User: The target is a protein adenylyltransferase from Methanoculleus: MAARTQCEEKSIFVTRLEAVLPLLRERFGVTKIGIFGSTARGDDWPESDVDVLVELSPDHLTFRNFMALADFLEELYGRKVDLLTVGGLDPLIQQDVEGEVVWCEA

The starting design is a 94-residue minibinder: SKLSKYRKDIIREILDQLIEEIVKGNPTIDEVKDLAERFAQRIISEFGGDEVPEEIARLIKEDLPEFIKERGEPNPEGLFEFMHRRLKKILRRQ

Predicted complex (target, then binder):
């Protein structure tokens, strides 16, 4: 028997991303996307920003696409989204973010 | 907000063009300041001295060159994050 407890389930934020992953790939050029910060740990406040980490294909690496992706994610979650990229991570936080990020399954 | 969706979209387009020129041109800091001045004048000329366009003009004339100077040659993604975070704050409050 392999029943899991509630605390071992994926974050609802990750599950919602996985549900739209084909659209994220096709429309925004997402090659990798995940959740980090308090929403990934399950200790977020009700009004906490959702921290999202993304990789974009070179063909979609534009400011217009970045803004459009952030808007889409805010509508998806109904909350503010703090959108970061792997290539744009501040060196001061890079290890912490990469160590806690929960990536969506490819 | 005080600024219409149509005007917000035009401002976003102008900023997209500015960021594209920086990414493609890899300009010196002095060239960034020159680009920022020209694009700020575009925003002010189009929308007149309303508070939100003035704040955005200051963002690109003052904060953007300082960000690039502090980071050296930031990659496009760093510029996107910097600009998006500050633009979002300005547009949402207004």
């Amino acid at each position: 028997m392999a029943a899991r407890t509630q605390c071992e389930e994926k974050s609802i934020f990750v599950t919602r991303l996985e549900a739209v992953l084909p659209l994220l790939r096709e429309r925004f050029g997402v090659t990798k996307i995940g959740i980090f910060g308090s929403t990934a740990r399950g200790d977020d406040w009700p009004e906490s920003d959702v921290d999202v980490l993304v990789e974009l294909s070179p063909d979609h690496l534009t400011f217009r696409n970045f803004m459009a992706l952030a808007d889409f994610l805010e509508e998806l979650y109904g909350r503010k989204v703090d959108l970061l990229t792997v290539g744009g991570l501040d060196p001061l936080i890079q290890q912490d973010v990469e160590g806690e990020v929960v990536w969506c399954e490819a | 907000s005080k600024l219409s969706k149509y005007r917000k979209d035009i401002i976003r387009e102008i900023l997209d063009q500015l960021i594209e020129e920086i990414v493609k041109g890899n300009p010196t800091i002095d060239e960034v300041k020159d680009l920022a001045e020209r694009f700020a004048q575009r925003i002010i000329s189009e929308f007149g001295g309303d508070e939100v366009p003035e704040e955005i003009a200051r963002l690109i004339k003052e904060d953007l060159p300082e960000f690039i100077k502090e980071r050296g040659e930031p990659n496009p993604e760093g510029l996107f994050e910097f600009m998006h975070r500050r633009l979002k704050k300005i547009l949402r409050r207004q």

Where do they meet?

Advisor: Binder helices 1 and 4 surround a hydrophobic patch formed by the target's L61, F63, F66 and M67. Helix 1 also forms salt bridges with target R64 and D71, while helix 4 reaches target E74, the V81–T85 strand, G87 and G88. All structures and binding outcomes here are computed predictions, not measurements.

User: Is complex formation favoured or disfavoured by K88→Y in the binder?

Advisor: Disfavoured, according to the prediction. On helix 4, K88 forms a salt bridge with target E74 and a hydrogen bond to the backbone of target V81. Tyrosine instead rests against target E74 and K80, and binder H84 loses contact with target F63 and M67. A bulky, neutral ring seems a poor match for this charged spot.

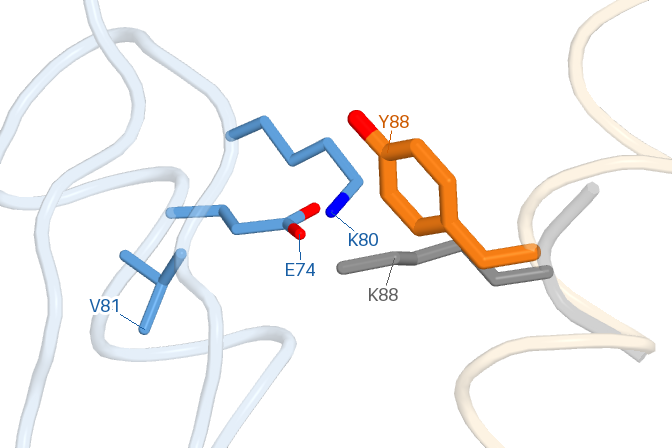
K88→Y, with the old side chain in gray, the new one in orange, and target E74, K80 and V81 in blue. The close-ups each come from a single predicted structure, whose polar contacts are dashed; only those that persist from model to model count as bonds in the text.

User: I'm tempted to drop G78→S from the panel. Would that mean missing a better binder?

Advisor: Yes, it is predicted to bind better, and this mutant becomes the baseline. Glycine and serine both only graze target G88, so the contacts don't explain the gain. Replacing a flexible glycine may steady helix 4.

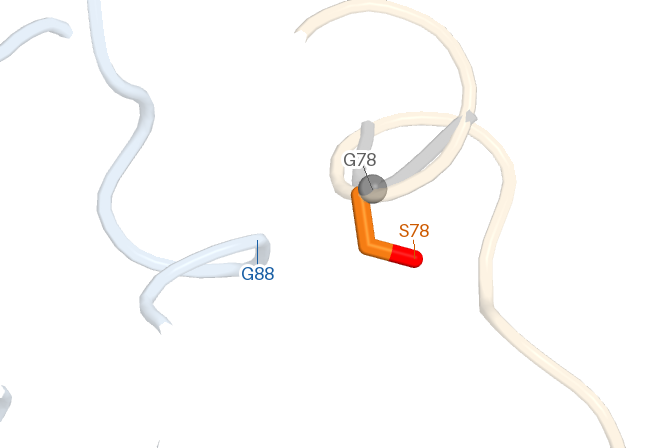
G78→S beside target G88.

User: How would binding shift if the binder took on E77→L?

Advisor: It would probably not shift, so the baseline stays. E77, early in helix 4, lies against target L61, T85 and G87. Leucine keeps the latter two contacts, suggesting that the negative charge is dispensable.

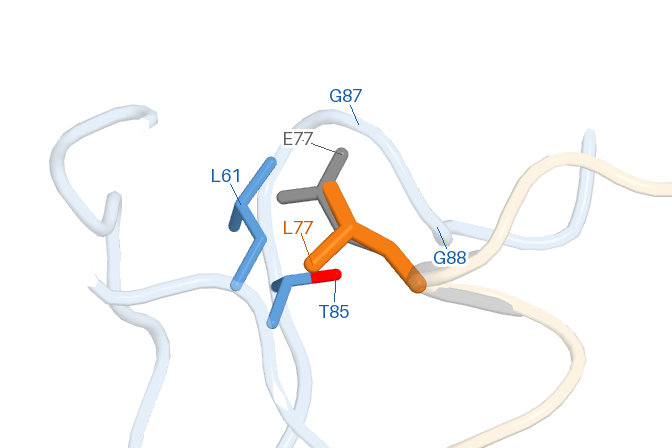
E77→L with target L61, T85, G87 and G88.

User: Does E21→Q favour or disfavour the complex?

Advisor: Neither; predicted binding is unaffected. This helix 1 position has no lasting contact with the target as either acid or amide, which may be why its charge matters little.

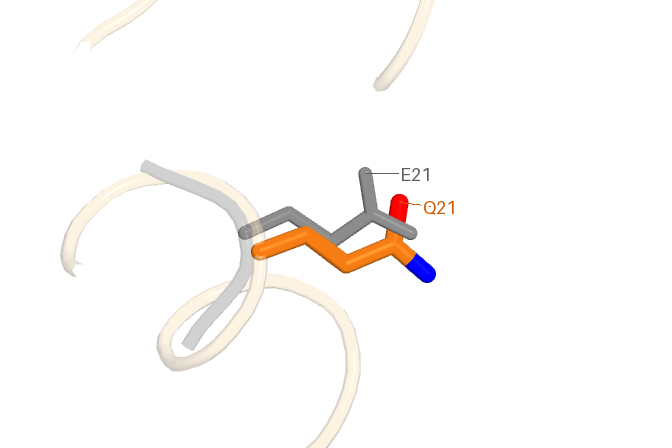
E21→Q, with no target residue near enough to draw.

User: Would I miss a better binder by skipping E13→L?

Advisor: No, it is expected to bind about as well as the baseline. E13 on helix 1 forms a salt bridge with target R64, whereas leucine makes no persistent contact. That bridge apparently contributes little.

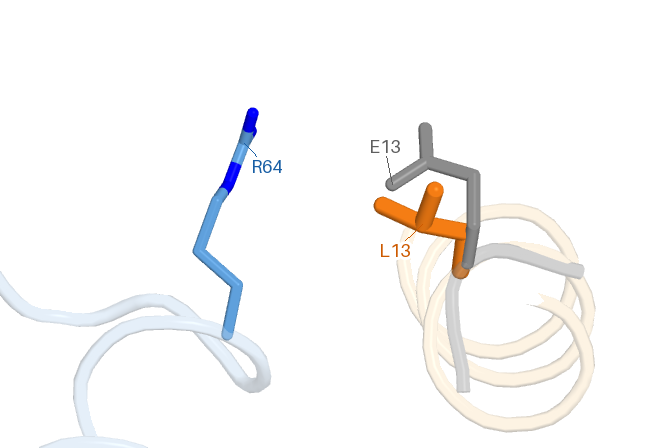
E13→L near target R64.

User: What would E77→D do to binding?

Advisor: It would likely weaken it greatly. Aspartate retains the contacts with target L61, T85 and G87 and even adds a hydrogen bond to that threonine, so the contacts alone don't account for the loss. The shorter chain may hold its charge too close to the target surface, where shedding water is costly.

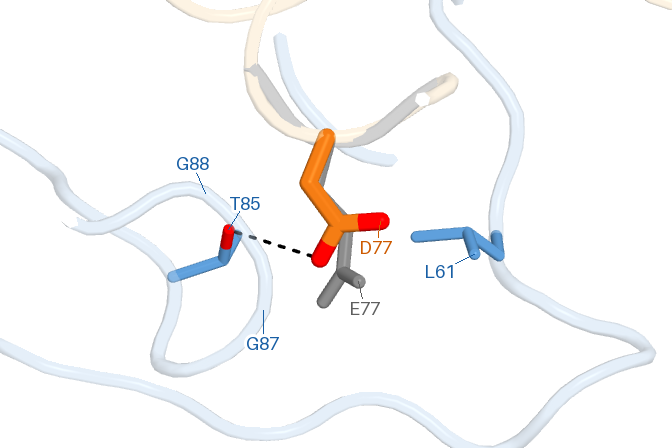
E77→D with target L61, T85, G87 and G88.

User: Is complex formation favoured or disfavoured by E77→A?

Advisor: Disfavoured, as modelled. Where glutamate lies against target L61, T85 and G87, alanine only brushes target T85, G87 and G88. Since leucine is tolerated and both shorter residues do worse, reach seems to matter here.

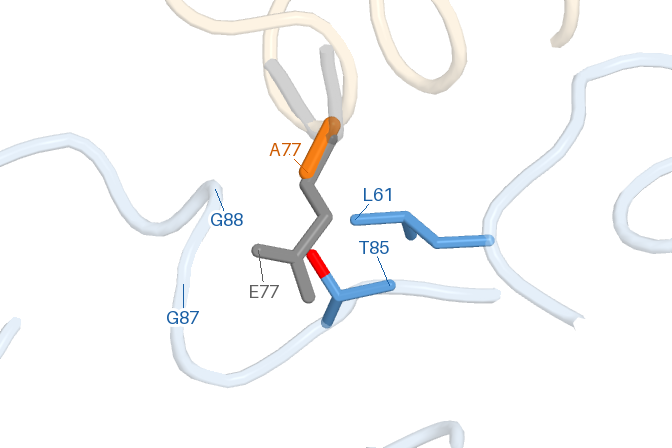
E77→A with target L61, T85, G87 and G88.

User: If I drop F80→W, do I lose a better binder?

Advisor: No, drop it; predicted binding declines sharply. F80 on helix 4 nestles among target L61, T62, F63 and F66. Tryptophan touches the same residues, and binder E77 gains hydrogen bonds to target T85 and the backbone of target G87 and G88. No lost contact explains the result, but the larger ring may fit the patch awkwardly.

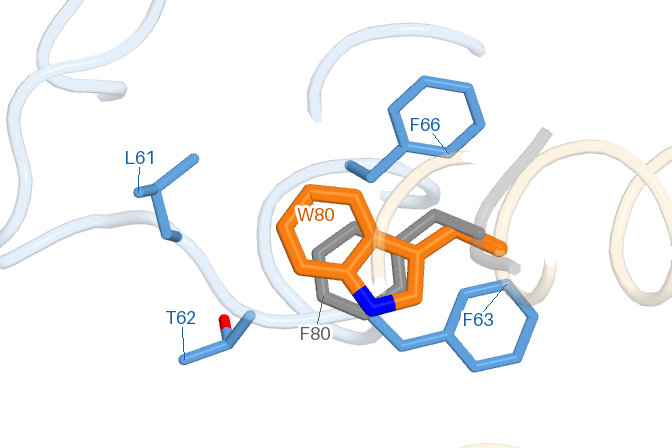
F80→W among target L61, T62, F63 and F66.

User: How would binding respond to E81→D?

Advisor: It would probably strengthen, and this substitution joins G78→S in the baseline. E81 on helix 4 touches target F66, L84 and G88 and hydrogen-bonds to the backbone and side chain of target T85. Aspartate preserves that bonding while sitting against target L84 and T85.

Elsewhere, binder R71 gains a hydrogen bond to the backbone of target G88, and binder R85 loses its salt bridge with target D82. The shorter acid may draw the binder closer to the end of the strand.

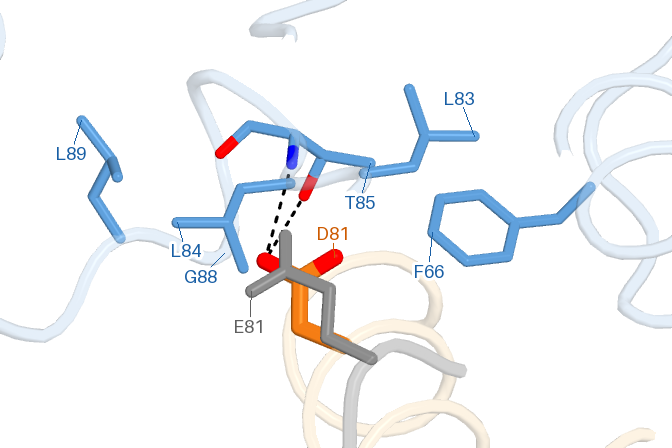
E81→D with target F66, L83, L84, T85, G88 and L89.

User: Does K88→R favour or disfavour complex formation?

Advisor: Neither, in the prediction. Arginine only skims target E74 and V81, giving up lysine's salt bridge and backbone hydrogen bond. Meanwhile, binder R85 and R92 gain salt bridges with target D82 and D49, respectively. These may compensate, or a flexible, positive side chain, which tyrosine lacks, may be enough.

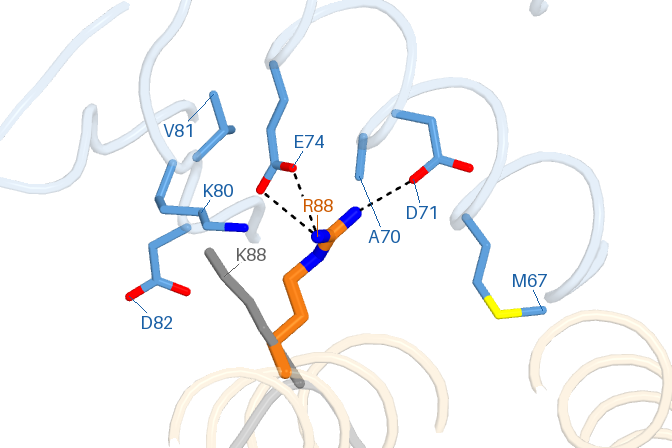
K88→R with target M67, A70, D71, E74, K80, V81 and D82.

User: Would leaving out L15→I mean missing a better binder?

Advisor: No, computed binding is about the same. Both isomers lean on target F63 from helix 1, so this contact seems to accept either branching pattern. The salt bridge between binder R85 and target D82 returns without evident benefit.

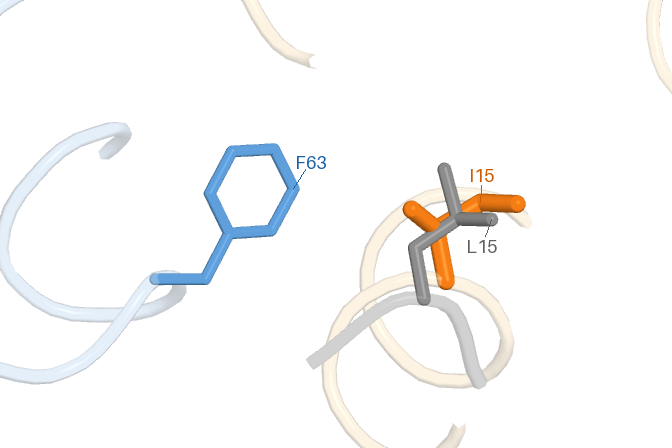
L15→I beside target F63.

User: How would binding shift with F80→Y?

Advisor: It would likely weaken. Tyrosine keeps the ring's contacts with target L61, T62, F63 and F66 and adds a hydrogen bond to the backbone of target L61. Binder R85 regains its bridge to target D82, but binder P76 loses contact with target L61. Together with the tryptophan mutant, this suggests a snug site that resists extra bulk or polarity.

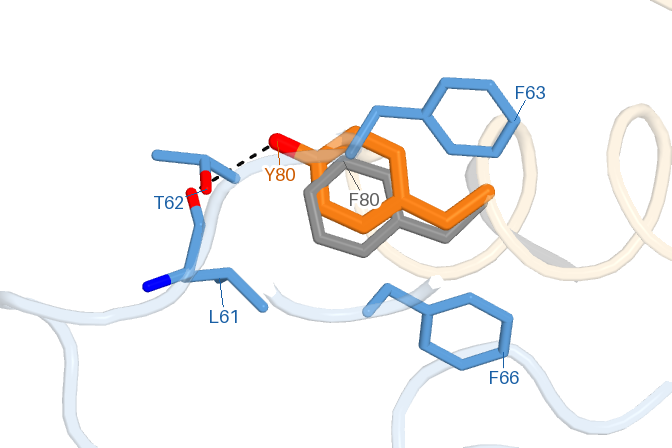
F80→Y among target L61, T62, F63 and F66.

User: Is the complex favoured or disfavoured by H84→Y?

Advisor: Neither; modelled binding stays level with the baseline. H84 on helix 4 meets target F63 and F66. Tyrosine keeps both, reaches target A70 and hydrogen-bonds to the backbone of target V81, while binder R92 pairs with target D49. There appears to be room for a larger ring, but no reward for it.

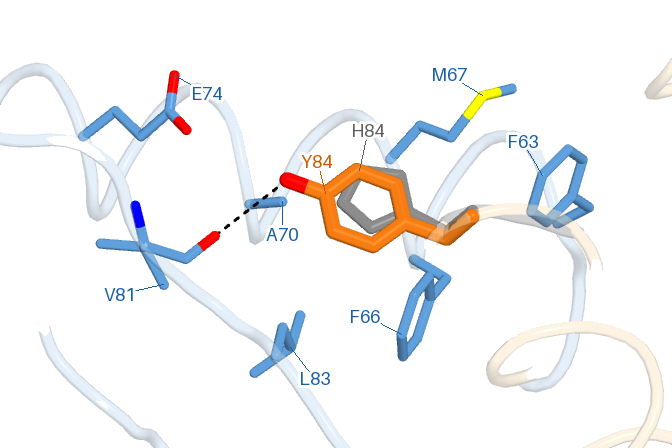
H84→Y with target F63, F66, M67, A70, E74, V81 and L83.

User: I'm tempted to drop E13→D. Would I be passing over a better binder?

Advisor: No, its predicted binding is about the same. The shorter acid keeps the salt bridge with target R64, and binder R92 gains one with target D49. Side-chain length seems unimportant here.

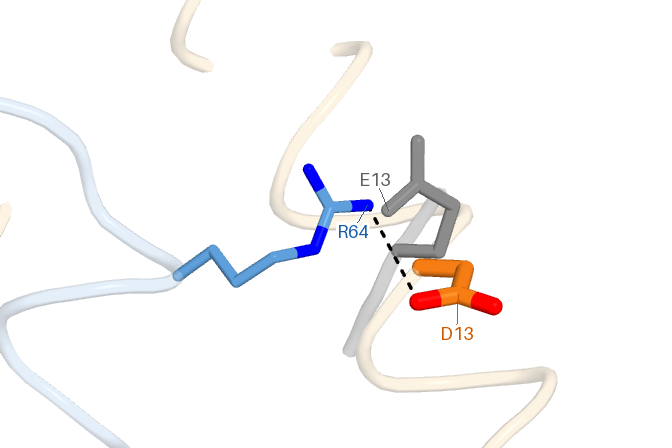
E13→D near target R64.

User: How would binding change with E13→Q?

Advisor: It would probably not change. Neutral glutamine reduces the salt bridge with target R64 to a glancing contact, and binder R92 again pairs with target D49. As with leucine, this implies that the position needs no charge.

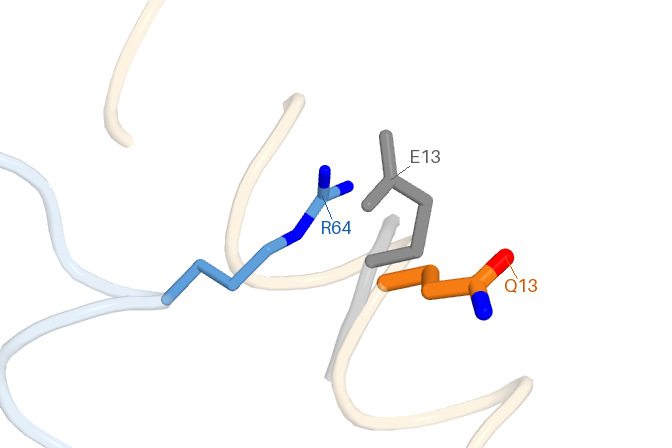
E13→Q near target R64.

User: Is complex formation favoured or disfavoured by M83→L?

Advisor: Neither is predicted. Leucine takes over methionine's hydrophobic contact from helix 4 to target F63. Binder E13 settles against target R64, and binder H84 exchanges target F63 for target L83 and a hydrogen bond to the backbone of target V81. Binder D16 loses its hydrogen bond to the backbone of target R64, and binder K88 its bridge to target E74. These shifts may cancel out.

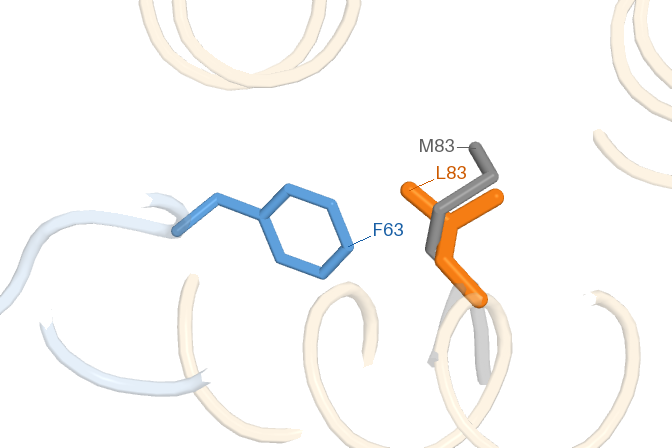
M83→L beside target F63.

User: Which design comes out best overall?

Advisor: The mutant carrying G78→S and E81→D, which has a confidently modelled interface and is predicted to bind better than the start.

Its sequence is: SKLSKYRKDIIREILDQLIEEIVKGNPTIDEVKDLAERFAQRIISEFGGDEVPEEIARLIKEDLPEFIKERGEPNPESLFDFMHRRLKKILRRQ

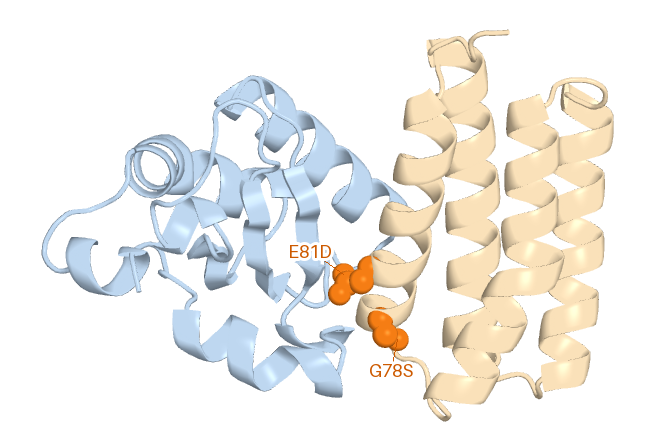
The final complex, with the target in pale blue, the binder in pale orange, and the side chains from G78→S and E81→D as orange spheres.

User: What does this target want from a binder?

Advisor: The predictions favour a close hydrophobic fit around target F63, supplied by binder L15, I19, F80, M83 and H84. Position 80 prefers phenylalanine, whereas 15 also accepts isoleucine, 83 leucine and 84 tyrosine. Near target T85, they favour a short acid at binder position 81, serine over glycine at 78, and the reach of glutamate or leucine at 77. Binder position 88 suits a flexible, positive side chain.

Binder D16, R71 and N75 hydrogen-bond to the target's backbone, and binder R12 pairs with target D71, though no substitution tests their importance. Binder positions 13 and 21 tolerate the changes tried.

The predictions argue against tryptophan or tyrosine at 80, aspartate or alanine at 77, and tyrosine at 88. Several of those add hydrogen bonds yet fare worse, so side-chain fit appears to matter more here than extra polar contacts.